The binder, a nanobody, covers a patch of a MobA-like NTP transferase domain-containing protein from Erythrobacteraceae. The patch joins an exposed stretch of strand and loop to short helices and an acidic loop near the target's C-terminus. All structures and effects here are computed, and none has been confirmed by experiment.

Target: MDRRLGVALLAAGSSKRFGKADKLAADYRGRMLAQYAALAIPVERFEKAWVVSSAPDHPCEPTWRDSGFSPLLNPDATYGMGTSVALAARAAIEASLDGLLIALADMPLVPRSHFEALIQSCEGPERLAVSALGKVRMPPAIFGSAHFSRLGDTAGDRGARELLGQGVIVECPAAWLKDIDTINDLSG

Starting binder: EVQLVESGGGLVQPGGSLRLSCTTSTSLSRFVAWGWYRQAPGKQRELVASISSTGSTIYADSMKGRFTISRDNARNTVFLEMNNLTTEDTAVYYCNAARVKRGYHPKDYWGQGTQVTVSS

Structure prediction before any mutation:
Amino acid sequence: MDRRLGVALLAAGSSKRFGKADKLAADYRGRMLAQYAALAIPVERFEKAWVVSSAPDHPCEPTWRDSGFSPLLNPDATYGMGTSVALAARAAIEASLDGLLIALADMPLVPRSHFEALIQSCEGPERLAVSALGKVRMPPAIFGSAHFSRLGDTAGDRGARELLGQGVIVECPAAWLKDIDTINDLSG
Amino acid sequence: EVQLVESGGGLVQPGGSLRLSCTTSTSLSRFVAWGWYRQAPGKQRELVASISSTGSTIYADSMKGRFTISRDNARNTVFLEMNNLTTEDTAVYYCNAARVKRGYHPKDYWGQGTQVTVSS
Repeated sequence: MDRRLGVALLAAGSSKRFGKADKLAADYRGRMLAQYAALAIPVERFEKAWVVSSAPDHPCEPTWRDSGFSPLLNPDATYGMGTSVALAARAAIEASLDGLLIALADMPLVPRSHFEALIQSCEGPERLAVSALGKVRMPPAIFGSAHFSRLGDTAGDRGARELLGQGVIVECPAAWLKDIDTINDLSG
Repeated sequence: EVQLVESGGGLVQPGGSLRLSCTTSTSLSRFVAWGWYRQAPGKQRELVASISSTGSTIYADSMKGRFTISRDNARNTVFLEMNNLTTEDTAVYYCNAARVKRGYHPKDYWGQGTQVTVSS
């Protein structure tokens, strides 16, 4: 038990471009979309595993609980993903964690090996590691504890975005970072 | 409208070589990454190789040392050199290209695929 790590699976995003249904409950390749990231994340590596949602009684909550994720409720989710990151960072401070991995529930094709590589690339409190697609830096990303205060105090995406630019790069192919945003995205 | 067209597939004996090409309908500079994936009958599509706009490459473990991805920006083409092929390499090979739209939303594009068959 060398480092006390947490993971926050961000699931409070809008399904506006998906129509009226919650996209995370939709079928993707024969399985509920919400299951993919939850199954791929190496939950046994984490002392705390949270799923960040916008309302109680999310239809996918039993699925996430079965995979070891506890809910964090974000009432401010409509103001953007940055509010969910801030909530997770504050929970990580309260739990005295050494690192926090941020993952997206609508990104179903990130393999376990990529999460492992991120963990291995973040070996201290001032370290962070980010997924990279060419020159673009994005989640999933892992932050050492020195960054938690900055993540927790920012109301928008700017603080997290600036930090992503500083991280150790863990490159990945584009197909791993596919996100499901519209109904048409379910066809691939 | 982005279109990707694969070519260079075919029948080859074990131990043989093939070069796949993927030509895009638009400049490669519009994308941040390119890749080759394959799908054998009854299997899921899997990564073969990827190359980024910075030139960095990723290969699936089973392809190491045998396959090489490269690109030619002037010709809007991405290549896959495949050497020392075995029957386990038999699959439809797909070209992929990706760009990032607003925020962190990768958008990828796929070709229709080219068949590679390795048999005696």

Numbering is sequential along each chain, with no antibody scheme applied. At the start, the binder's CDR1 rests on target Leu133, and CDR2 lies along target Lys135 and Glu171 to Pro173. The framework meets target Pro173 and Ala175, while CDR3 reaches from target Met138 to Asp179. Each variant is built on the reference, the best design so far.

## Variant 1

The swaps are Asn96Gly, Val100Ile and Tyr104Met, all in CDR3. Predicted outcome: a large loss of affinity. In the reference, Asn96 grazes target Ala174 and Val100 rests on target Leu133 and Val136. Tyr104 lies against target Met81, Met138, Pro139 and Leu164 and hydrogen-bonds to Arg161. The variant has no reliable pose, so no single swap can be blamed.

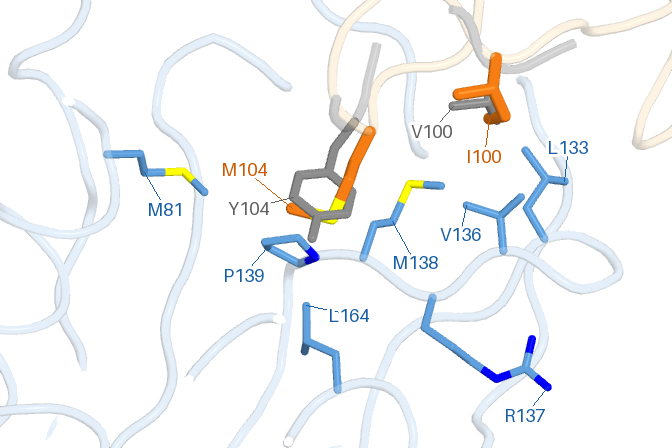
Tyr104Met and Val100Ile near target Leu133, Val136 and Met138, with old side chains gray, new ones orange and target residues blue. Only one of the repeated predictions is pictured each time, with dashes for its possible hydrogen bonds; only those that persist from model to model count as bonds in the text.

## Variant 2

Consider Ser53Phe in CDR2 with Tyr104Val. Predicted affinity falls far below the reference's. Ser53 only brushes target Gly134 and Lys135, and the variant cannot be placed with confidence. Valine may be too short for the hydrophobic site that Tyr104 fills, though the added bulk at 53 could also matter.

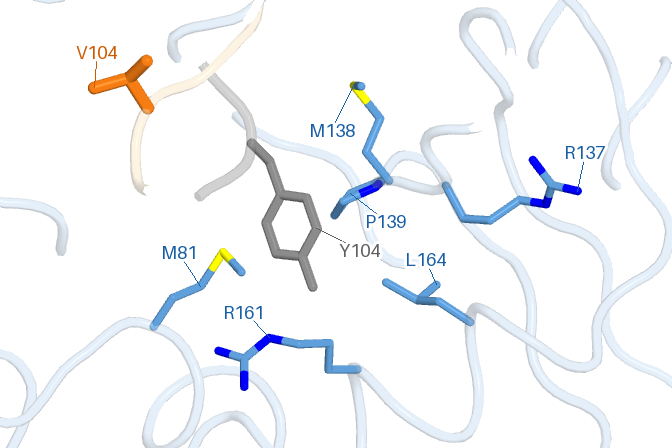
Tyr104Val, laid onto the reference pose, near target Met81, Met138 and Arg161.

## Variant 3

With Pro106Leu in CDR3, predicted binding improves greatly. Proline touches target Leu133, Met138 and Leu177. Leucine keeps both leucine contacts, gives up Met138 and adds a backbone hydrogen bond to target Asp179. Proline has no amide hydrogen to donate, so freeing the backbone plausibly helps. Binder Thr54, Arg102 and His105 also gain contacts with target Gly134, Arg17 and Asp181, respectively. This variant becomes the reference.

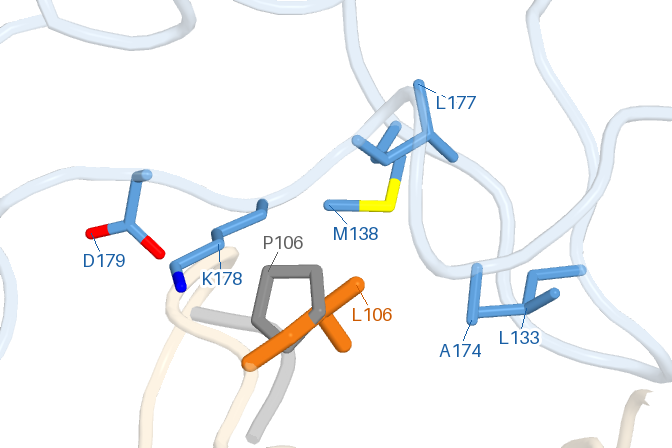
Pro106Leu near target Leu133, Leu177 and Asp179.

## Variant 4

Ser50Arg in CDR2 is predicted to weaken binding sharply. The small serine sits against target Pro173, and with arginine no dependable pose emerges. A long, charged side chain probably finds no room there.

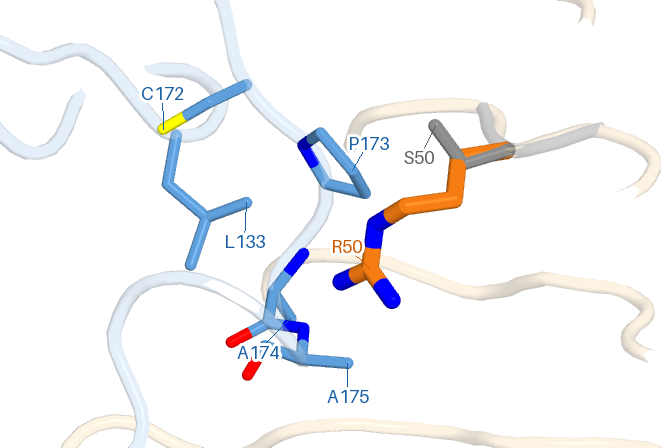
Ser50Arg, laid onto the reference pose, near target Pro173 and Ala174.

## Variant 5

With Thr54Val, Tyr104Ser and Leu106Pro, modelled binding comes out far weaker than for the reference. Thr54 had rested on target Gly134 and Lys135, and the variant's placement is uncertain. Losing the ring at 104 and undoing the favorable leucine at 106 are both likely costs, but their shares cannot be separated.

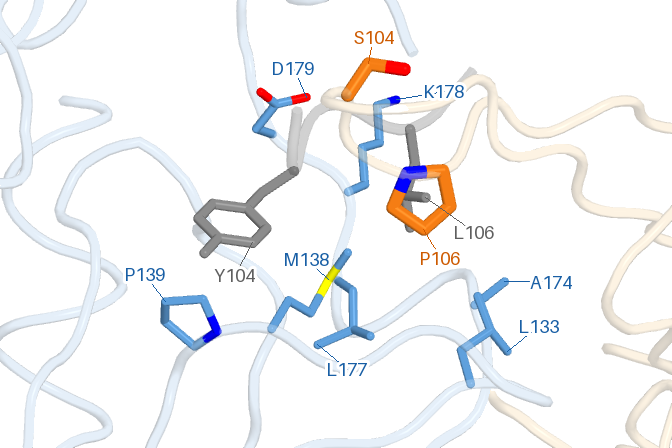
Leu106Pro and Tyr104Ser near target Met138, Leu177 and Asp179.

## Variant 6

Once Tyr104Phe is introduced, binding is expected to stay level with the reference. Phenylalanine meets the same target residues: Met81, Met138, Pro139 and Leu164. The tyrosine's hydrogen bond to Arg161 is already absent in this reference, so the ring appears to do the work. Binder Ala33 slips off target Leu133 without evident cost. The swap is not kept.

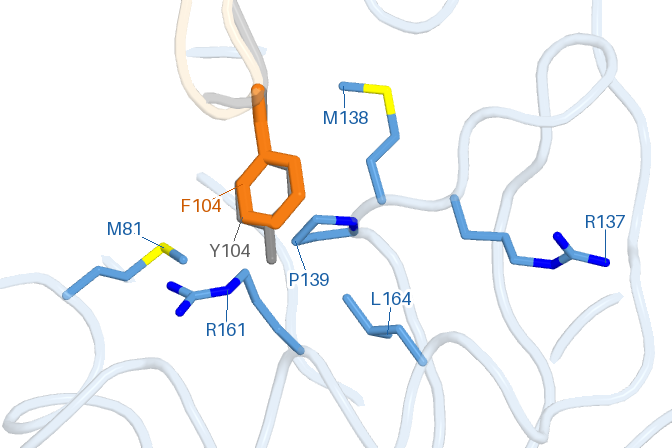
Tyr104Phe among target Met81, Met138, Pro139 and Leu164.

## Variant 7

The swap is Ser56Arg in CDR2. Predicted outcome: essentially no change in affinity. Serine hydrogen-bonds to target Glu171. Arginine lies against it without forming a salt bridge, and binder Ser52 takes over the hydrogen bond. Meanwhile, binder Arg102 loses target Arg17 and Asp181, and Leu106 shifts from target Leu133 to Lys178. Gains and losses may cancel, and the reference stands.

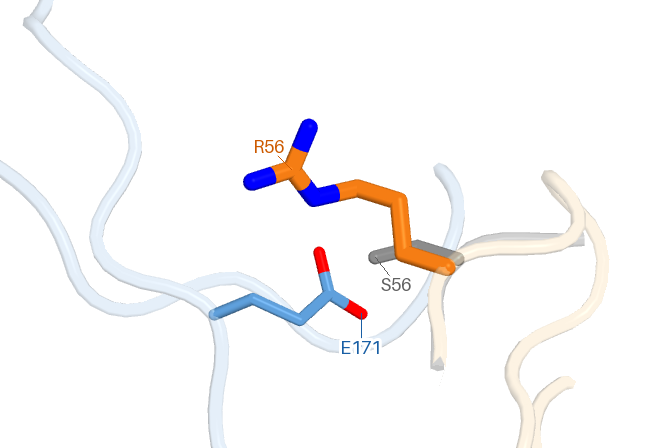
Ser56Arg beside target Glu171.

## Variant 8

Consider Ala98Arg, Arg102Leu and Leu106Met, all in CDR3. Computed affinity is much lower than the reference's. No trustworthy pose is found. Arginine might crowd target Ala174, which Ala98 just reaches, but the variant also removes Arg102's salt bridge to target Asp181 and alters the side chain lying on target Leu133 and Leu177.

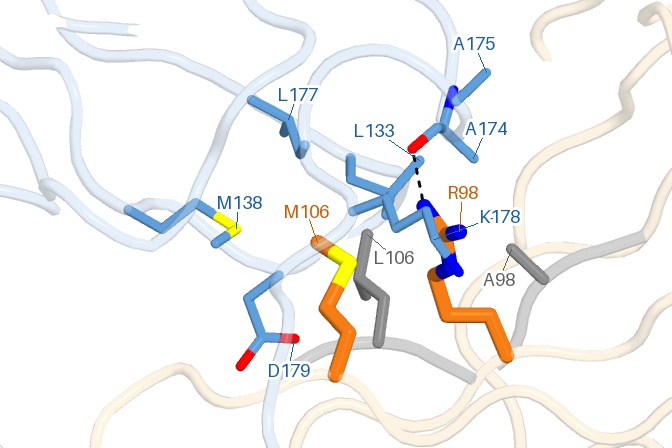
Leu106Met and Ala98Arg near target Leu133, Ala174 and Leu177.

## Variant 9

With Arg102Phe, predicted binding weakens. Arginine pairs with target Asp181 while lying against the like-charged Arg17, whereas phenylalanine finds no lasting contact. Binder Ala33 and Leu106 also leave target Leu133, with Leu106 reaching Lys178. This charged spot seems to offer a ring little, although variant 7 loses the same salt bridge without a net penalty.

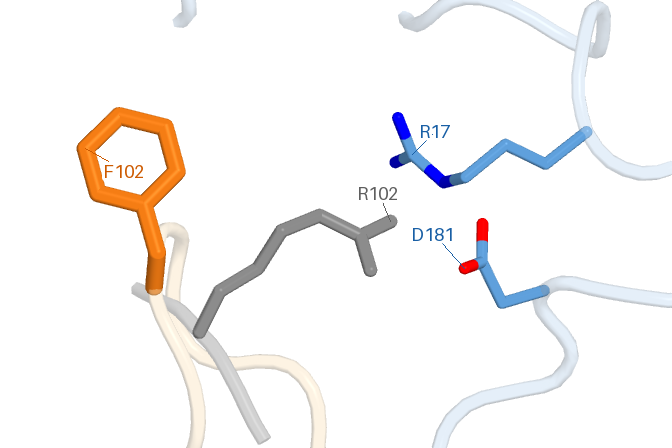
Arg102Phe near target Arg17 and Asp181.

## Variant 10

Together, Ser50Asp, Ser56Pro and Tyr104Val are predicted to weaken binding severely. Asp50 stays on target Pro173 and adds a hydrogen bond to the Ala174 backbone. Pro56 touches target Glu171 but cannot keep serine's hydrogen bond. Val104 retains only target Met138, abandoning Met81, Pro139 and Leu164. That underfilled site is a likely cause, though it is not tested alone.

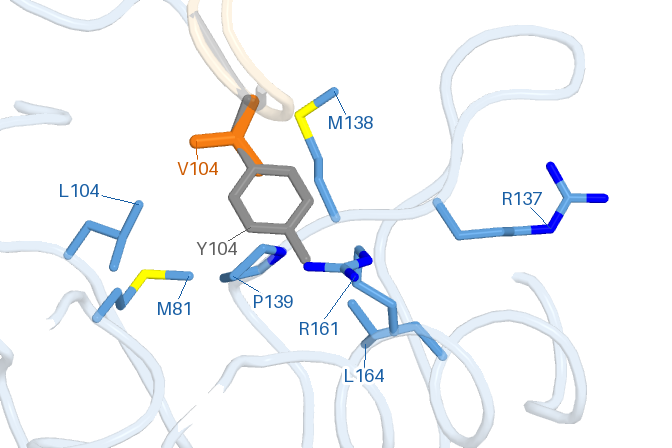
Tyr104Val near target Met81, Met138, Pro139 and Leu164.

## Variant 11

With Ser52Val in CDR2, modelled binding comes out about equal to the reference. Serine skims target Gly134, while valine settles against both Gly134 and Leu133, and binder Leu106 gains target Met138. However, binder Val32 and Ala33 lose Leu133, so hydrophobic contact seems to be traded rather than added. The swap is dropped.

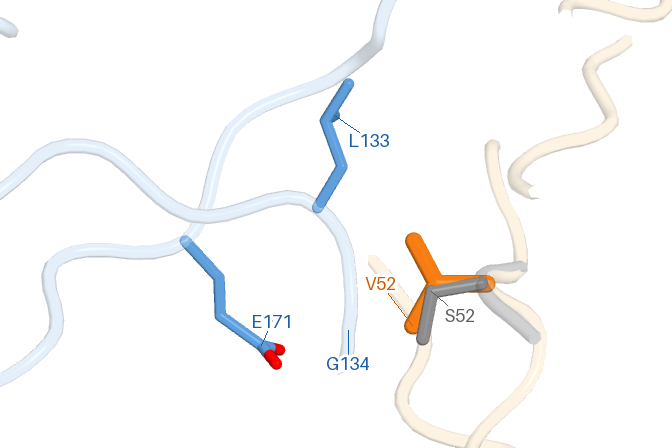
Ser52Val beside target Leu133 and Gly134.

## Variant 12

Once Ile58Ala and Arg102Gln are introduced, binding is expected to decrease relative to the reference. Ile58 in CDR2 covers target Glu171 and Cys172, but the shorter alanine touches only Pro173. Neutral Gln102 holds neither target Arg17 nor Asp181. Either loss could account for the decline.

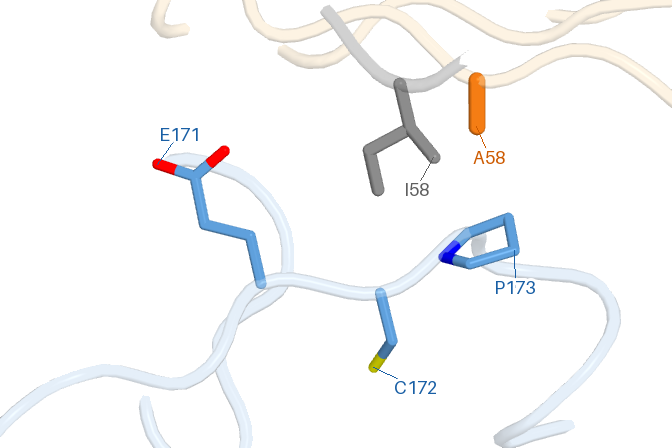
Ile58Ala near target Glu171, Cys172 and Pro173.

## Variant 13

The swaps are Tyr104Phe, Lys107Asp and Asp108Leu, all in CDR3. Predicted outcome: a gain of affinity. Phe104 keeps the hydrophobic site and also touches target Arg161. Asp107 brushes target Lys178, where lysine had no stable partner. Asp108 only grazed Lys178, but Leu108 lies across it and target Ala174 and Ala175. Binder Leu106 adds packing and a backbone hydrogen bond with Lys178, while Ala33 leaves target Leu133.

Since Tyr104Phe alone is neutral, the gain probably comes from 107, 108 or both, with leucine's new nonpolar contact a plausible contributor. All three swaps enter the reference.

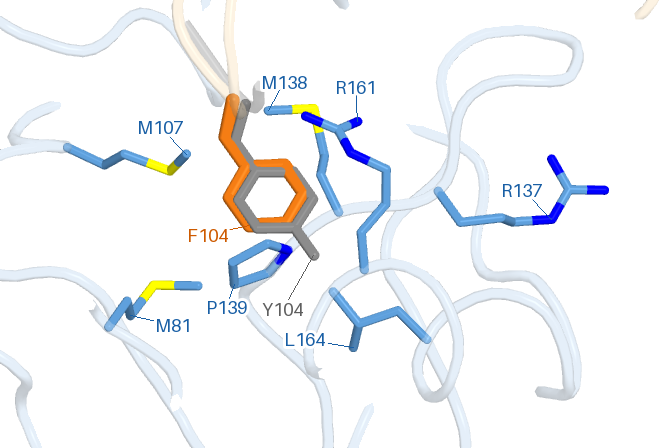
Tyr104Phe among target Met81, Met138, Arg161 and Leu164.

## Variant 14

Consider Leu108Trp. Predicted affinity drops far below the reference's. Tryptophan touches the same target residues, Ala174, Ala175 and Lys178, and binder Ile58 gains target Pro173. Yet binder Leu106 loses both its packing and its backbone hydrogen bond with Lys178. The larger ring may push the neighboring loop out of position.

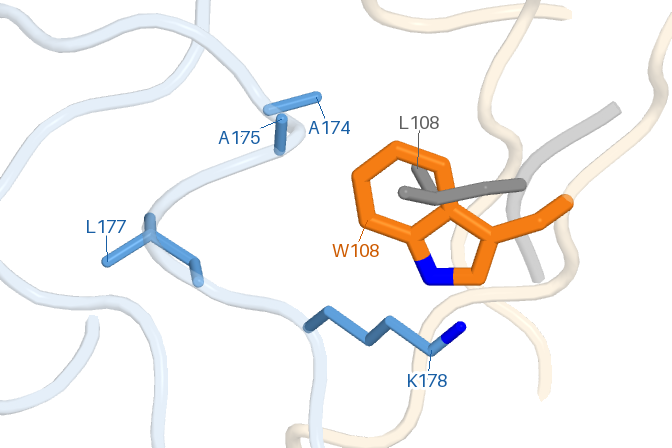
Leu108Trp against target Ala174, Ala175 and Lys178.

## Variant 15

With Ser53Tyr, Thr54Asn and Asn96Val, computed binding weakens greatly. Tyr53 loses serine's light touch on target Gly134 and Lys135, and Asn54 keeps Gly134 but not Lys135. Val96 no longer skims target Ala175. These modest contact losses do not readily explain so large a fall.

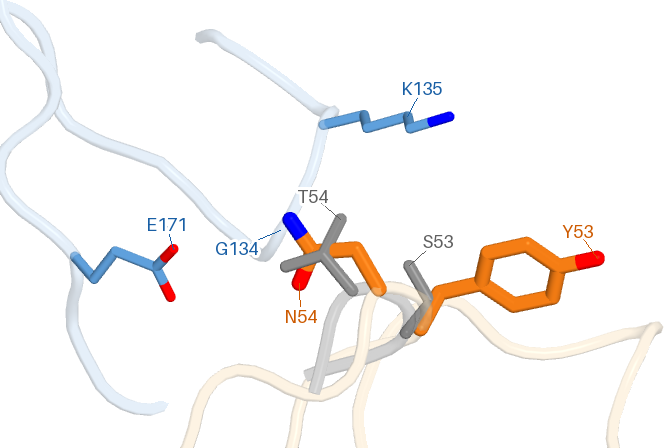
Thr54Asn and Ser53Tyr near target Gly134 and Lys135.

## Variant 16

Ser56Gly with His105Ser is predicted to improve binding. Position 56 makes only glancing contact with target Glu171, before and after. In CDR3, His105 hydrogen-bonds to target Arg17 and Asp179 and lies against Asp179 and Asp181, while serine keeps just the Asp179 bond. Binder Lys101 now forms a salt bridge with Asp181, despite the nearby positive charge of target Lys178. The smaller serine may make room for that pairing, but neither swap is isolated. Both are carried forward.

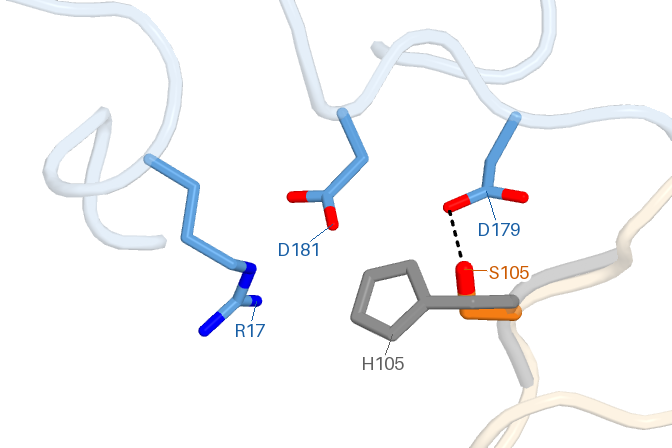
His105Ser near target Arg17, Asp179 and Asp181.

## The final design

Variant 16 is the best overall, carrying Ser56Gly, Tyr104Phe, His105Ser, Pro106Leu, Lys107Asp and Asp108Leu. Its interface is modelled with confidence, and its predicted binding is far stronger than at the start.

Final binder: EVQLVESGGGLVQPGGSLRLSCTTSTSLSRFVAWGWYRQAPGKQRELVASISSTGGTIYADSMKGRFTISRDNARNTVFLEMNNLTTEDTAVYYCNAARVKRGFSLDLYWGQGTQVTVSS

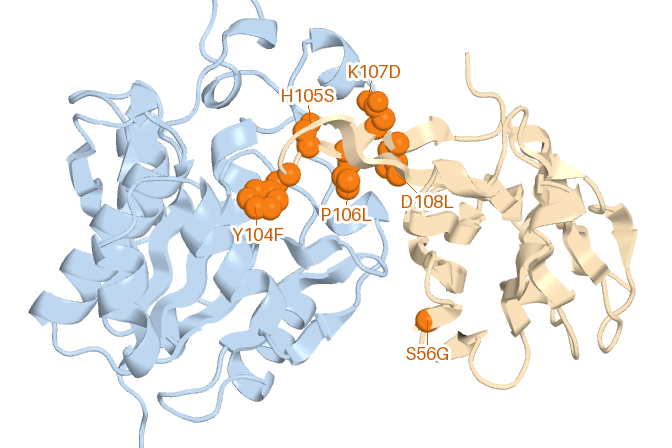
The final complex, with the target pale blue, the binder pale orange and side chains that differ from the start as orange spheres.

## What this target wants

The predictions favor an interface carried largely by CDR3. Binder position 104 suits an aromatic ring, tyrosine or phenylalanine, against target Met81, Met138, Pro139 and Leu164. Leucine at 106 covers target Leu133 and Leu177 while its backbone bonds to Lys178 and Asp179. Leucine also suits 108, over target Ala174 and Ala175. At the acidic loop, the favored design offers a small hydrogen-bonding residue at 105 for target Asp179 and a lysine at 101 for Asp181.

Around this core, binder Val32 and Val100 cover the target strand at Leu133 and Val136, and Thr54 meets Gly134 and Lys135. Tyr37, Leu47, a small Ser50 and Ile58 line the target from Glu171 to Ala175. Positions 52 and 56 tolerate some change.

The predictions argue against arginine at 50, phenylalanine in place of Arg102, proline at 106 and tryptophan at 108. Every variant without a ring at 104 also fares badly, although each carries other swaps too.